# A nanobody against an anaerobic ribonucleoside-triphosphate reductase-activating protein

A glycine, with no side chain to shield its backbone, sits in a loop beside a largely helical patch of the target. That target is the anaerobic ribonucleoside-triphosphate reductase-activating protein from Clostridia, possibly represented here by just one domain. All structures and binding outcomes below come from computation, and none has been measured.

Target sequence: MEERVYVRLSGIAYESLVNGPGIRRVLFSQGCKHNCKGCFNPDTHCFDGGKEFAADDLVKDILQNPMLRGVTFSGGDPLEQADKFAYIASKLKSKGLNIWCYTGYTFEYIIENSHKHKGWKELLDNINVLVDGKFQIENKVEGLRFRGSSNQRIIDVKKSMVSGDVITLDY

Starting nanobody: QVQLVESGGGLVQAGDSLRLSCAASGRLSANYIMGWFRQAPGKERERVASIRVFKGSTDYADSVKGRFTISRDNAKRTLYLQMNTLKPEDTAVYYCAAKDITGETYWGQGTQVTVSS

Predicted complex (target, then binder):
Amino acid sequence: MEERVYVRLSGIAYESLVNGPGIRRVLFSQGCKHNCKGCFNPDTHCFDGGKEFAADDLVKDILQNPMLRGVTFSGGDPLEQADKFAYIASKLKSKGLNIWCYTGYTFEYIIENSHKHKGWKELLDNINVLVDGKFQIENKVEGLRFRGSSNQRIIDVKKSMVSGDVITLDY
Amino acid sequence: QVQLVESGGGLVQAGDSLRLSCAASGRLSANYIMGWFRQAPGKERERVASIRVFKGSTDYADSVKGRFTISRDNAKRTLYLQMNTLKPEDTAVYYCAAKDITGETYWGQGTQVTVSS
Repeated sequence: MEERVYVRLSGIAYESLVNGPGIRRVLFSQGCKHNCKGCFNPDTHCFDGGKEFAADDLVKDILQNPMLRGVTFSGGDPLEQADKFAYIASKLKSKGLNIWCYTGYTFEYIIENSHKHKGWKELLDNINVLVDGKFQIENKVEGLRFRGSSNQRIIDVKKSMVSGDVITLDY
Repeated sequence: QVQLVESGGGLVQAGDSLRLSCAASGRLSANYIMGWFRQAPGKERERVASIRVFKGSTDYADSVKGRFTISRDNAKRTLYLQMNTLKPEDTAVYYCAAKDITGETYWGQGTQVTVSS
């Protein structure tokens, strides 16, 4: 317990209904140390310039809320702190929580480049769903659940990695 | 560990067709590129064809373009090489290869293809 894992977050939504199915804790990754997108959501605690959290403290707090179906990683790209989110995911997955991750990268890019990026493979191994692709105003579609533009995909990570096809989920 | 086993090789006549198969077994952790290589006696191993598993894009050596087709059957976890209009210069041991998410490359043991004139 001498070396703790720390992650930098731009915000936390404690009980969200719009970042995946069910009631979810949302951890908004700090992509840089300056901004938290989504900080104007009344259910979101925002940390101007970001704030460091001990991963084990976040896990403990998440596990104390029995109403949570899962946890969502979002914000600035979680892949920029992939090893830290992978650690969190592994601890929560072992307790039966469902893990979603939003990213601006594509699944294909992540797969092909994982050997070059610390934590990318481990993150994919420990999440259930990847929502990939940047939001694109030119591809915006009203009424999409859990994504905003048609280029984004809701991917079953394990089935995709096992099958060699990108397996998407409908919501 | 991924294990790759080739089959479908043999002796054929020039102009014939042959389909090679590569069955993948074991831990299939997201092989993101797969391919066929060949090695003729006394020559370096050369790439014949490759496919990017999730992107679906294919690439071929110039010597086989238009004659060979690489494809996958994900349900059977099998990679194929359809070889049409075979020539004596296609004679080689053909190897299946896969690169996985860790960057490690796995090779099959090879299957002999011999094309007589």

Numbering runs sequentially along each chain, without an antibody numbering scheme. The glycine is target G164, and it shares its loop with D165 and V166. Nearby are a helical stretch from F107 to H115 and another from K158 to S163.

Every mutation is in the nanobody. Each variant is made from and compared with the parent, meaning the best design so far.

## 1. G103D

Q: G103, in the nanobody's CDR3, only grazes target H115. What happens with G103D?

A: Predicted binding is sharply reduced, and the parent is kept. The variant has no reliable bound pose. The position may lack room for a side chain or need glycine's flexibility, but the contacts do not settle this.

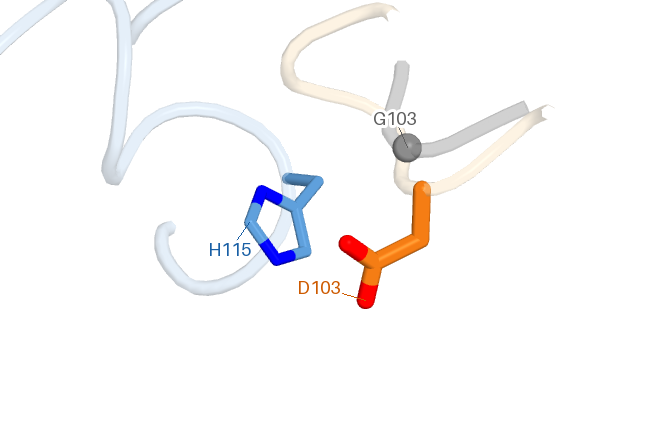
G103D overlaid on the parent's pose near H115, with the old side chain gray, the new one orange and target residues blue. Dashes in these pictures mark polar contacts in a single prediction; the text counts only contacts that most of the models share.

## 2. L28I, F54L and G103N

Q: L28 in CDR1 brushes target M161 and V162, and G103 brushes H115. F54 in CDR2 lies against target F107, E108, I111, S160, G164 and D165. How do L28I, F54L and G103N fare together?

A: The variant underperforms badly in silico and is dropped. It cannot be placed on the target with confidence. Losing a well-packed ring and again replacing G103 are both plausible causes, and their effects cannot be separated.

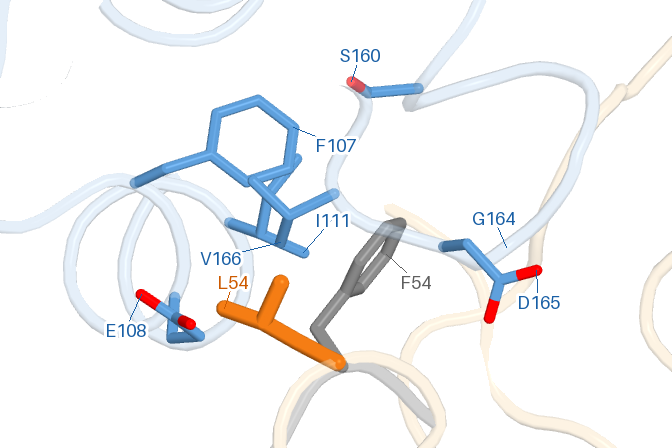
F54L overlaid on the parent's pose among target F107, I111, S160 and G164.

## 3. F54M

Q: F54 spans the target's two helical stretches and its loop. What does F54M do by itself?

A: It is expected to be a much weaker binder, so F54 stays. No convincing pose emerges. Methionine is hydrophobic but slender and flexible, which suggests that this spot needs the broad, rigid face of a ring.

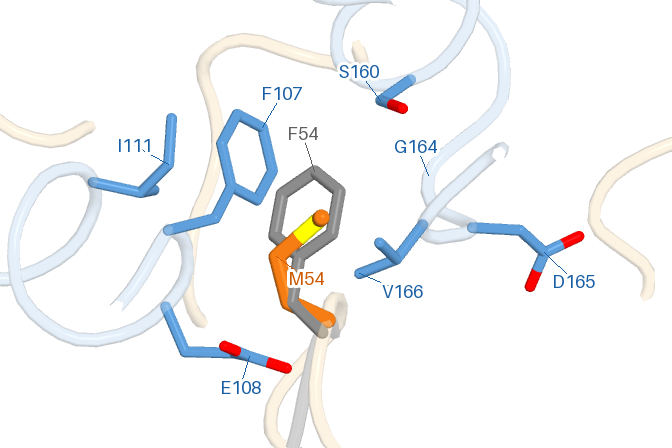
F54M overlaid on the parent's pose beside target F107, I111, G164 and D165.

## 4. F54W

Q: How does F54W fare in the same hollow, between target F107, I111 and the G164 loop?

A: Predicted binding is reduced, and the parent stands. W54 reaches target M161 and V166 and hydrogen-bonds to the S160 backbone, but gives up E108. Elsewhere, nanobody Y32 gains H115, and I101 trades packing against S114 for a backbone hydrogen bond to it. The added contacts do not explain the decline, though the larger ring may fit less comfortably.

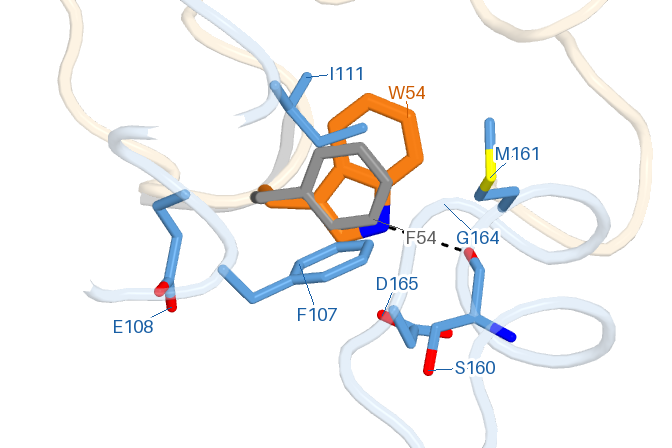
F54W with target F107, E108, I111, S160, M161, G164 and D165.

## 5. I101Y

Q: I101 in CDR3 rests against target I111, S114 and K121. What follows from I101Y?

A: The variant outperforms the parent in silico and replaces it. Y101 keeps I111 and K121, extends to M161 and D125, and hydrogen-bonds to D125. Its backbone also forms hydrogen bonds with S114 and the H115 backbone.

Tyrosine probably suits this spot because its ring covers nonpolar surface while its hydroxyl can reach an acid. The gain comes even though nanobody R72 loses its hydrogen bond to the G164 backbone and Y32 exchanges I111 for H115.

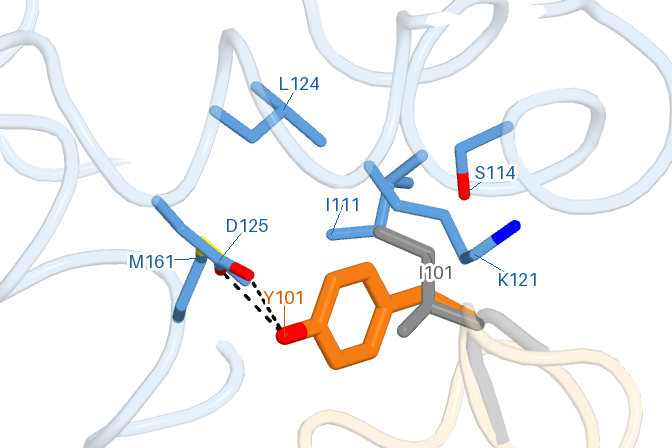
I101Y with target I111, S114, K121, L124, D125 and M161.

## 6. K55R

Q: K55 in CDR2 lies along target E108 and E112 and forms a salt bridge with E112. Does K55R matter?

A: The mutation is predicted to stabilize the complex and is carried forward. R55 has the same partners and the same salt bridge, while neighbouring F54 picks up target V166. Arginine's flat, spread-out charge may engage this acidic helix face better, although the contacts show little difference.

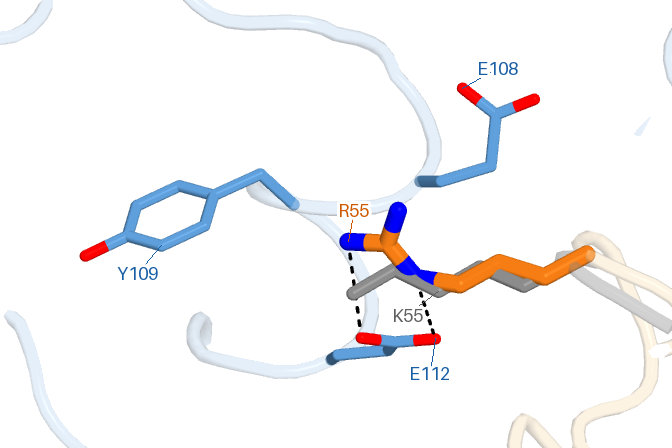
K55R with target E108, Y109 and E112.

## 7. Y32V, F54L and Y101S

Q: In this parent, Y32 in CDR1 touches target I111, E112 and H115. F54 lies between F107 and the loop, and Y101 stretches from I111 to D125. What comes of Y32V, F54L and Y101S?

A: Predicted binding is greatly reduced, and the mutations are discarded. The modelling finds no dependable pose. All three rings around target I111 give way to smaller side chains, probably stripping the core of the interface, but no single mutation can be blamed.

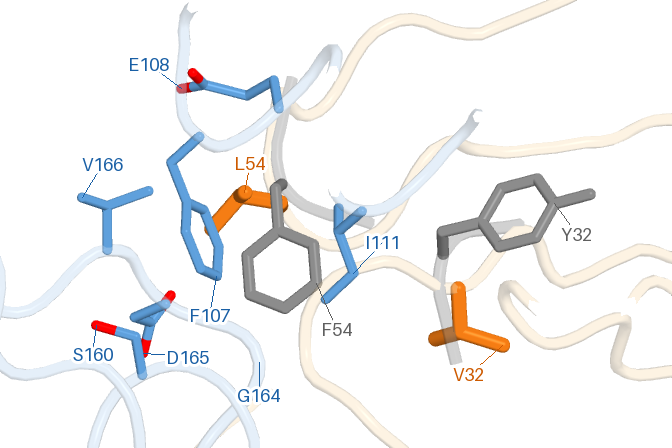
F54L and Y32V overlaid on the parent's pose, with target F107, E108, I111 and G164.

## 8. L28F, R55L and Y101F

Q: L28 now rests on target V162, R55 pairs with E112, and Y101 hydrogen-bonds to D125. What about L28F, R55L and Y101F?

A: This variant is expected to be a far weaker binder, and the parent remains. Its pose is uncertain. Leucine cannot form the salt bridge, and phenylalanine lacks tyrosine's hydroxyl. Either loss could matter, as could the extra bulk at position 28.

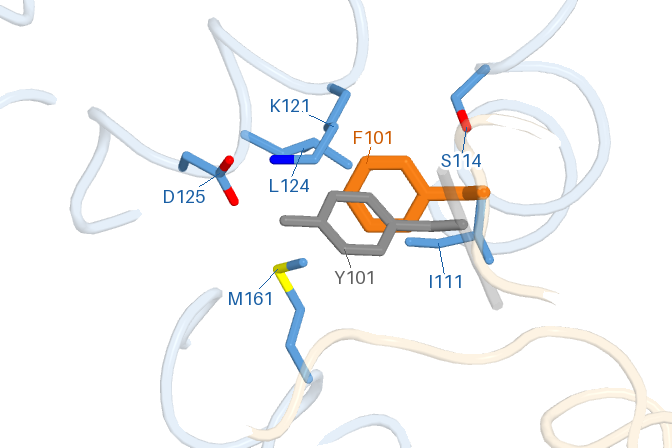
Y101F with target I111, S114, K121, L124, D125 and M161.

## 9. S29F

Q: S29 in CDR1 has no lasting contact with the target. What is the effect of S29F?

A: It underperforms in silico and is not kept. F29 only skims target M161 and V162, while framework N74 gains contact with G164. With CDR1 as it stands, the ring seems unable to settle against the helix and may remain largely exposed.

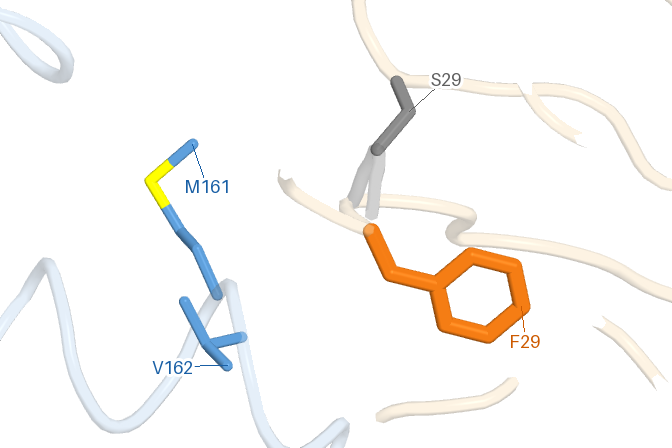
S29F with target M161 and V162.

## 10. S29E, A30G and Y32F

Q: S29 is free of the target, A30 leans on target M161, and Y32 covers I111, E112 and H115. How do S29E, A30G and Y32F do?

A: Predicted binding is improved, making this variant the parent. E29 forms a salt bridge with target K158 and touches V162. G30 makes a backbone-to-backbone hydrogen bond with M161, and F32 keeps the tyrosine's partners. Nanobody K99 gains H115, while R27 comes close to the like charge of K158.

Removing alanine's methyl may let CDR1 approach the helix more closely, and the charge pair may also help. The credit belongs to the set.

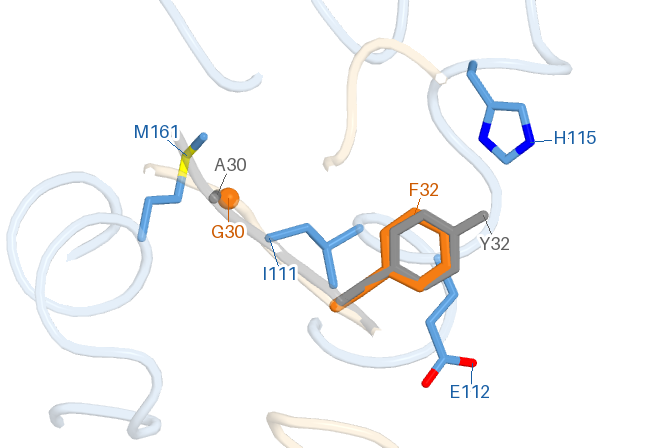
Y32F and A30G with target I111, E112, H115 and M161.

## 11. E29F, N31I and F54Y

Q: E29 pairs with target K158 and touches V162, N31 has no persistent partner, and F54 sits against F107, I111, S160 and the loop. What do E29F, N31I and F54Y bring?

A: Together they are predicted to stabilize the complex, and all are carried forward. F29 gives up the salt bridge but lies firmly on M161 and V162, perhaps helped by G30, which variant 9 lacked. I31 still has no steady partner.

Y54 loses V166 but hydrogen-bonds to the S160 backbone, plausibly adding a polar anchor without tryptophan's width. Nanobody N74 bonds to the S163 backbone, and R27 is no longer near K158. Any of these changes could contribute.

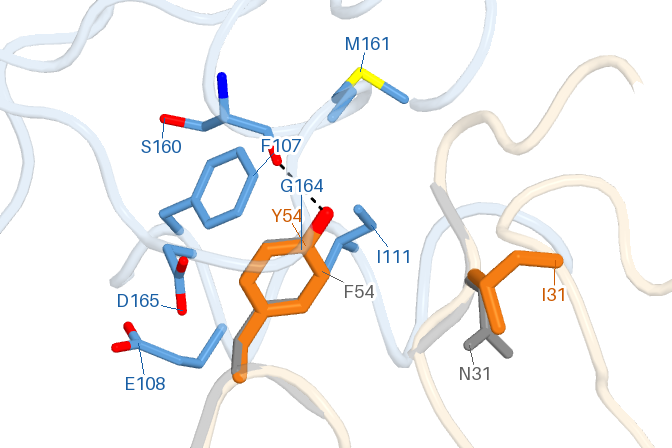
F54Y and N31I with target F107, I111, S160, M161, G164 and D165.

## 12. G30S

Q: The G30 backbone hydrogen-bonds to that of target M161. How does G30S compare?

A: A weaker binder is expected, so G30 stays. The hydrogen bond survives, but nanobody Y101 loses contact with target I111. Even a small side chain here may crowd the interface and shift its neighbours.

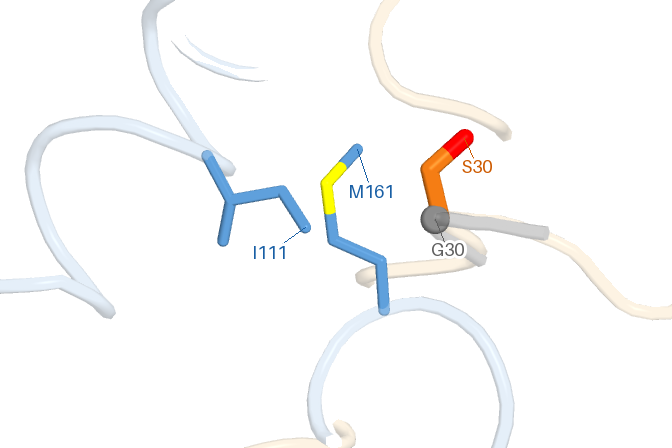
G30S with target I111 and M161.

## 13. F29N

Q: F29 lies across target M161 and V162. What does F29N change?

A: Predicted binding is essentially unchanged, and the parent is retained. N29 keeps M161 and loses V162, while nanobody Y54 gains a hydrogen bond to the M161 backbone. The ring at position 29 appears dispensable, which suggests that it was not the main source of the gain in variant 11.

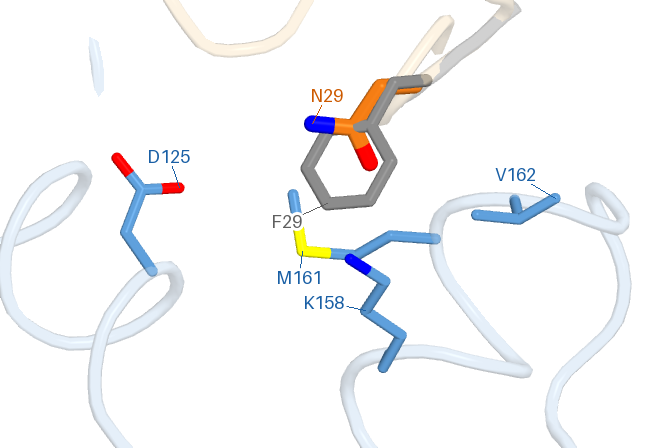
F29N with target D125, K158, M161 and V162.

## 14. L28F, F29Y and Y54W

Q: L28 grazes target M161 and V162, F29 rests on both, and Y54 fills its hollow while bonding to the S160 backbone. How do L28F, F29Y and Y54W fare?

A: The variant underperforms in silico and is set aside. F28 and Y29 touch the same residues as their predecessors. W54 adds M161 and V166 and bonds to the backbone of D165 in place of S160. The result fits the earlier decline with tryptophan, though the other mutations may share responsibility.

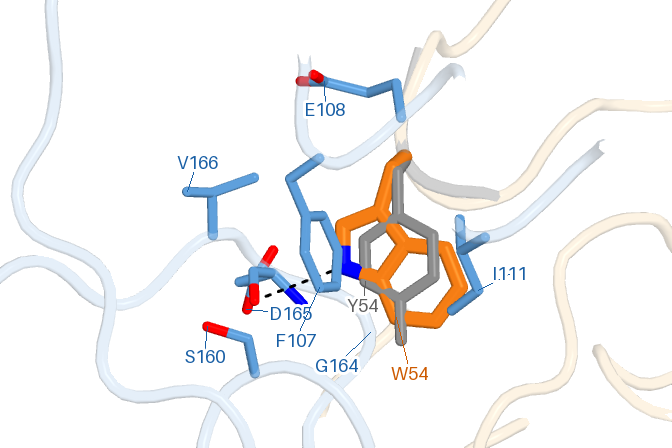
Y54W with target F107, I111, S160, G164, D165 and V166.

## 15. F32Y

Q: F32 sits against target I111, E112 and H115. What happens when F32Y restores the starting residue?

A: Predicted binding stays about level, and the parent keeps F32. Y32 has the same partners, so its hydroxyl seems to matter little. This hints that the gain in variant 10 came mostly from positions 29 and 30.

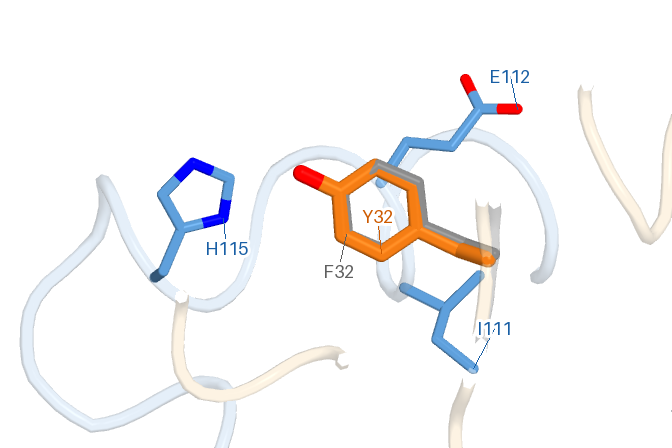
F32Y with target I111, E112 and H115.

## 16. V53P, R55Y and Y101G

Q: V53 in CDR2 touches target G164, R55 pairs with E112, and Y101 contacts I111, K121, D125 and M161. What results from V53P, R55Y and Y101G?

A: The set is predicted to destabilize the complex severely and is rejected. No trustworthy pose is found. Proline may distort CDR2, tyrosine removes a positive charge, and glycine leaves the space by D125 empty. Their shares of the loss are unknown.

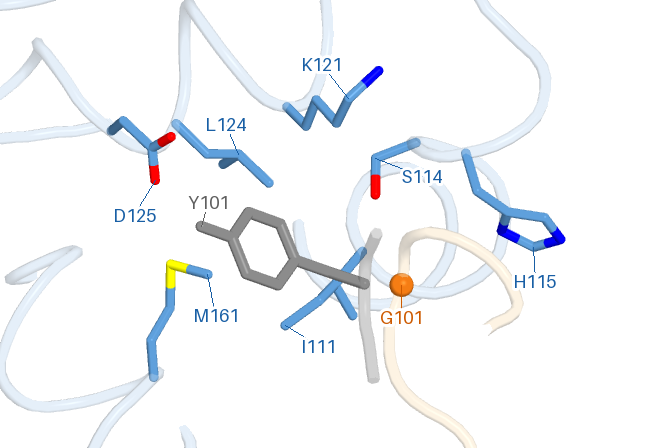
Y101G overlaid on the parent's pose, with target I111, K121, D125 and M161.

## The best design

Variant 11 is the best overall. It carries S29F, A30G, N31I, Y32F, F54Y, K55R and I101Y relative to the start. It is expected to be a much stronger binder, and its interface is modelled with confidence.

Final nanobody: QVQLVESGGGLVQAGDSLRLSCAASGRLFGIFIMGWFRQAPGKERERVASIRVYRGSTDYADSVKGRFTISRDNAKRTLYLQMNTLKPEDTAVYYCAAKDYTGETYWGQGTQVTVSS

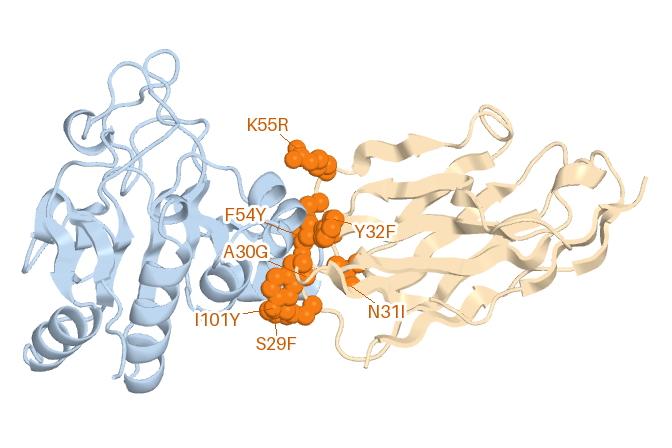
The whole final complex, with the target pale blue, the nanobody pale orange and side chains that differ from the start as orange spheres.

## What the target wants from a binder

The predictions favor aromatic rings around target I111. Nanobody position 54 suits phenylalanine or tyrosine, with tyrosine able to bond to the S160 backbone. Position 101 prefers tyrosine to isoleucine, reaching both M161 and D125. Position 32 accepts phenylalanine or tyrosine about equally.

Positive charge is favored opposite target E108 and E112, with arginine ahead of lysine at position 55. R52 also pairs with E112, and framework N74 bonds to S163 and D165, though neither nanobody residue is varied here. Glycine is favored at position 30, against M161. With that glycine present, position 29 tolerates either phenylalanine or asparagine.

The predictions argue against methionine or tryptophan at 54, serine at 30 and aspartate at 103. Leucine at 54, loss of the charge at 55 and loss of the tyrosine at 101 also look risky, although that evidence comes only from combined mutations.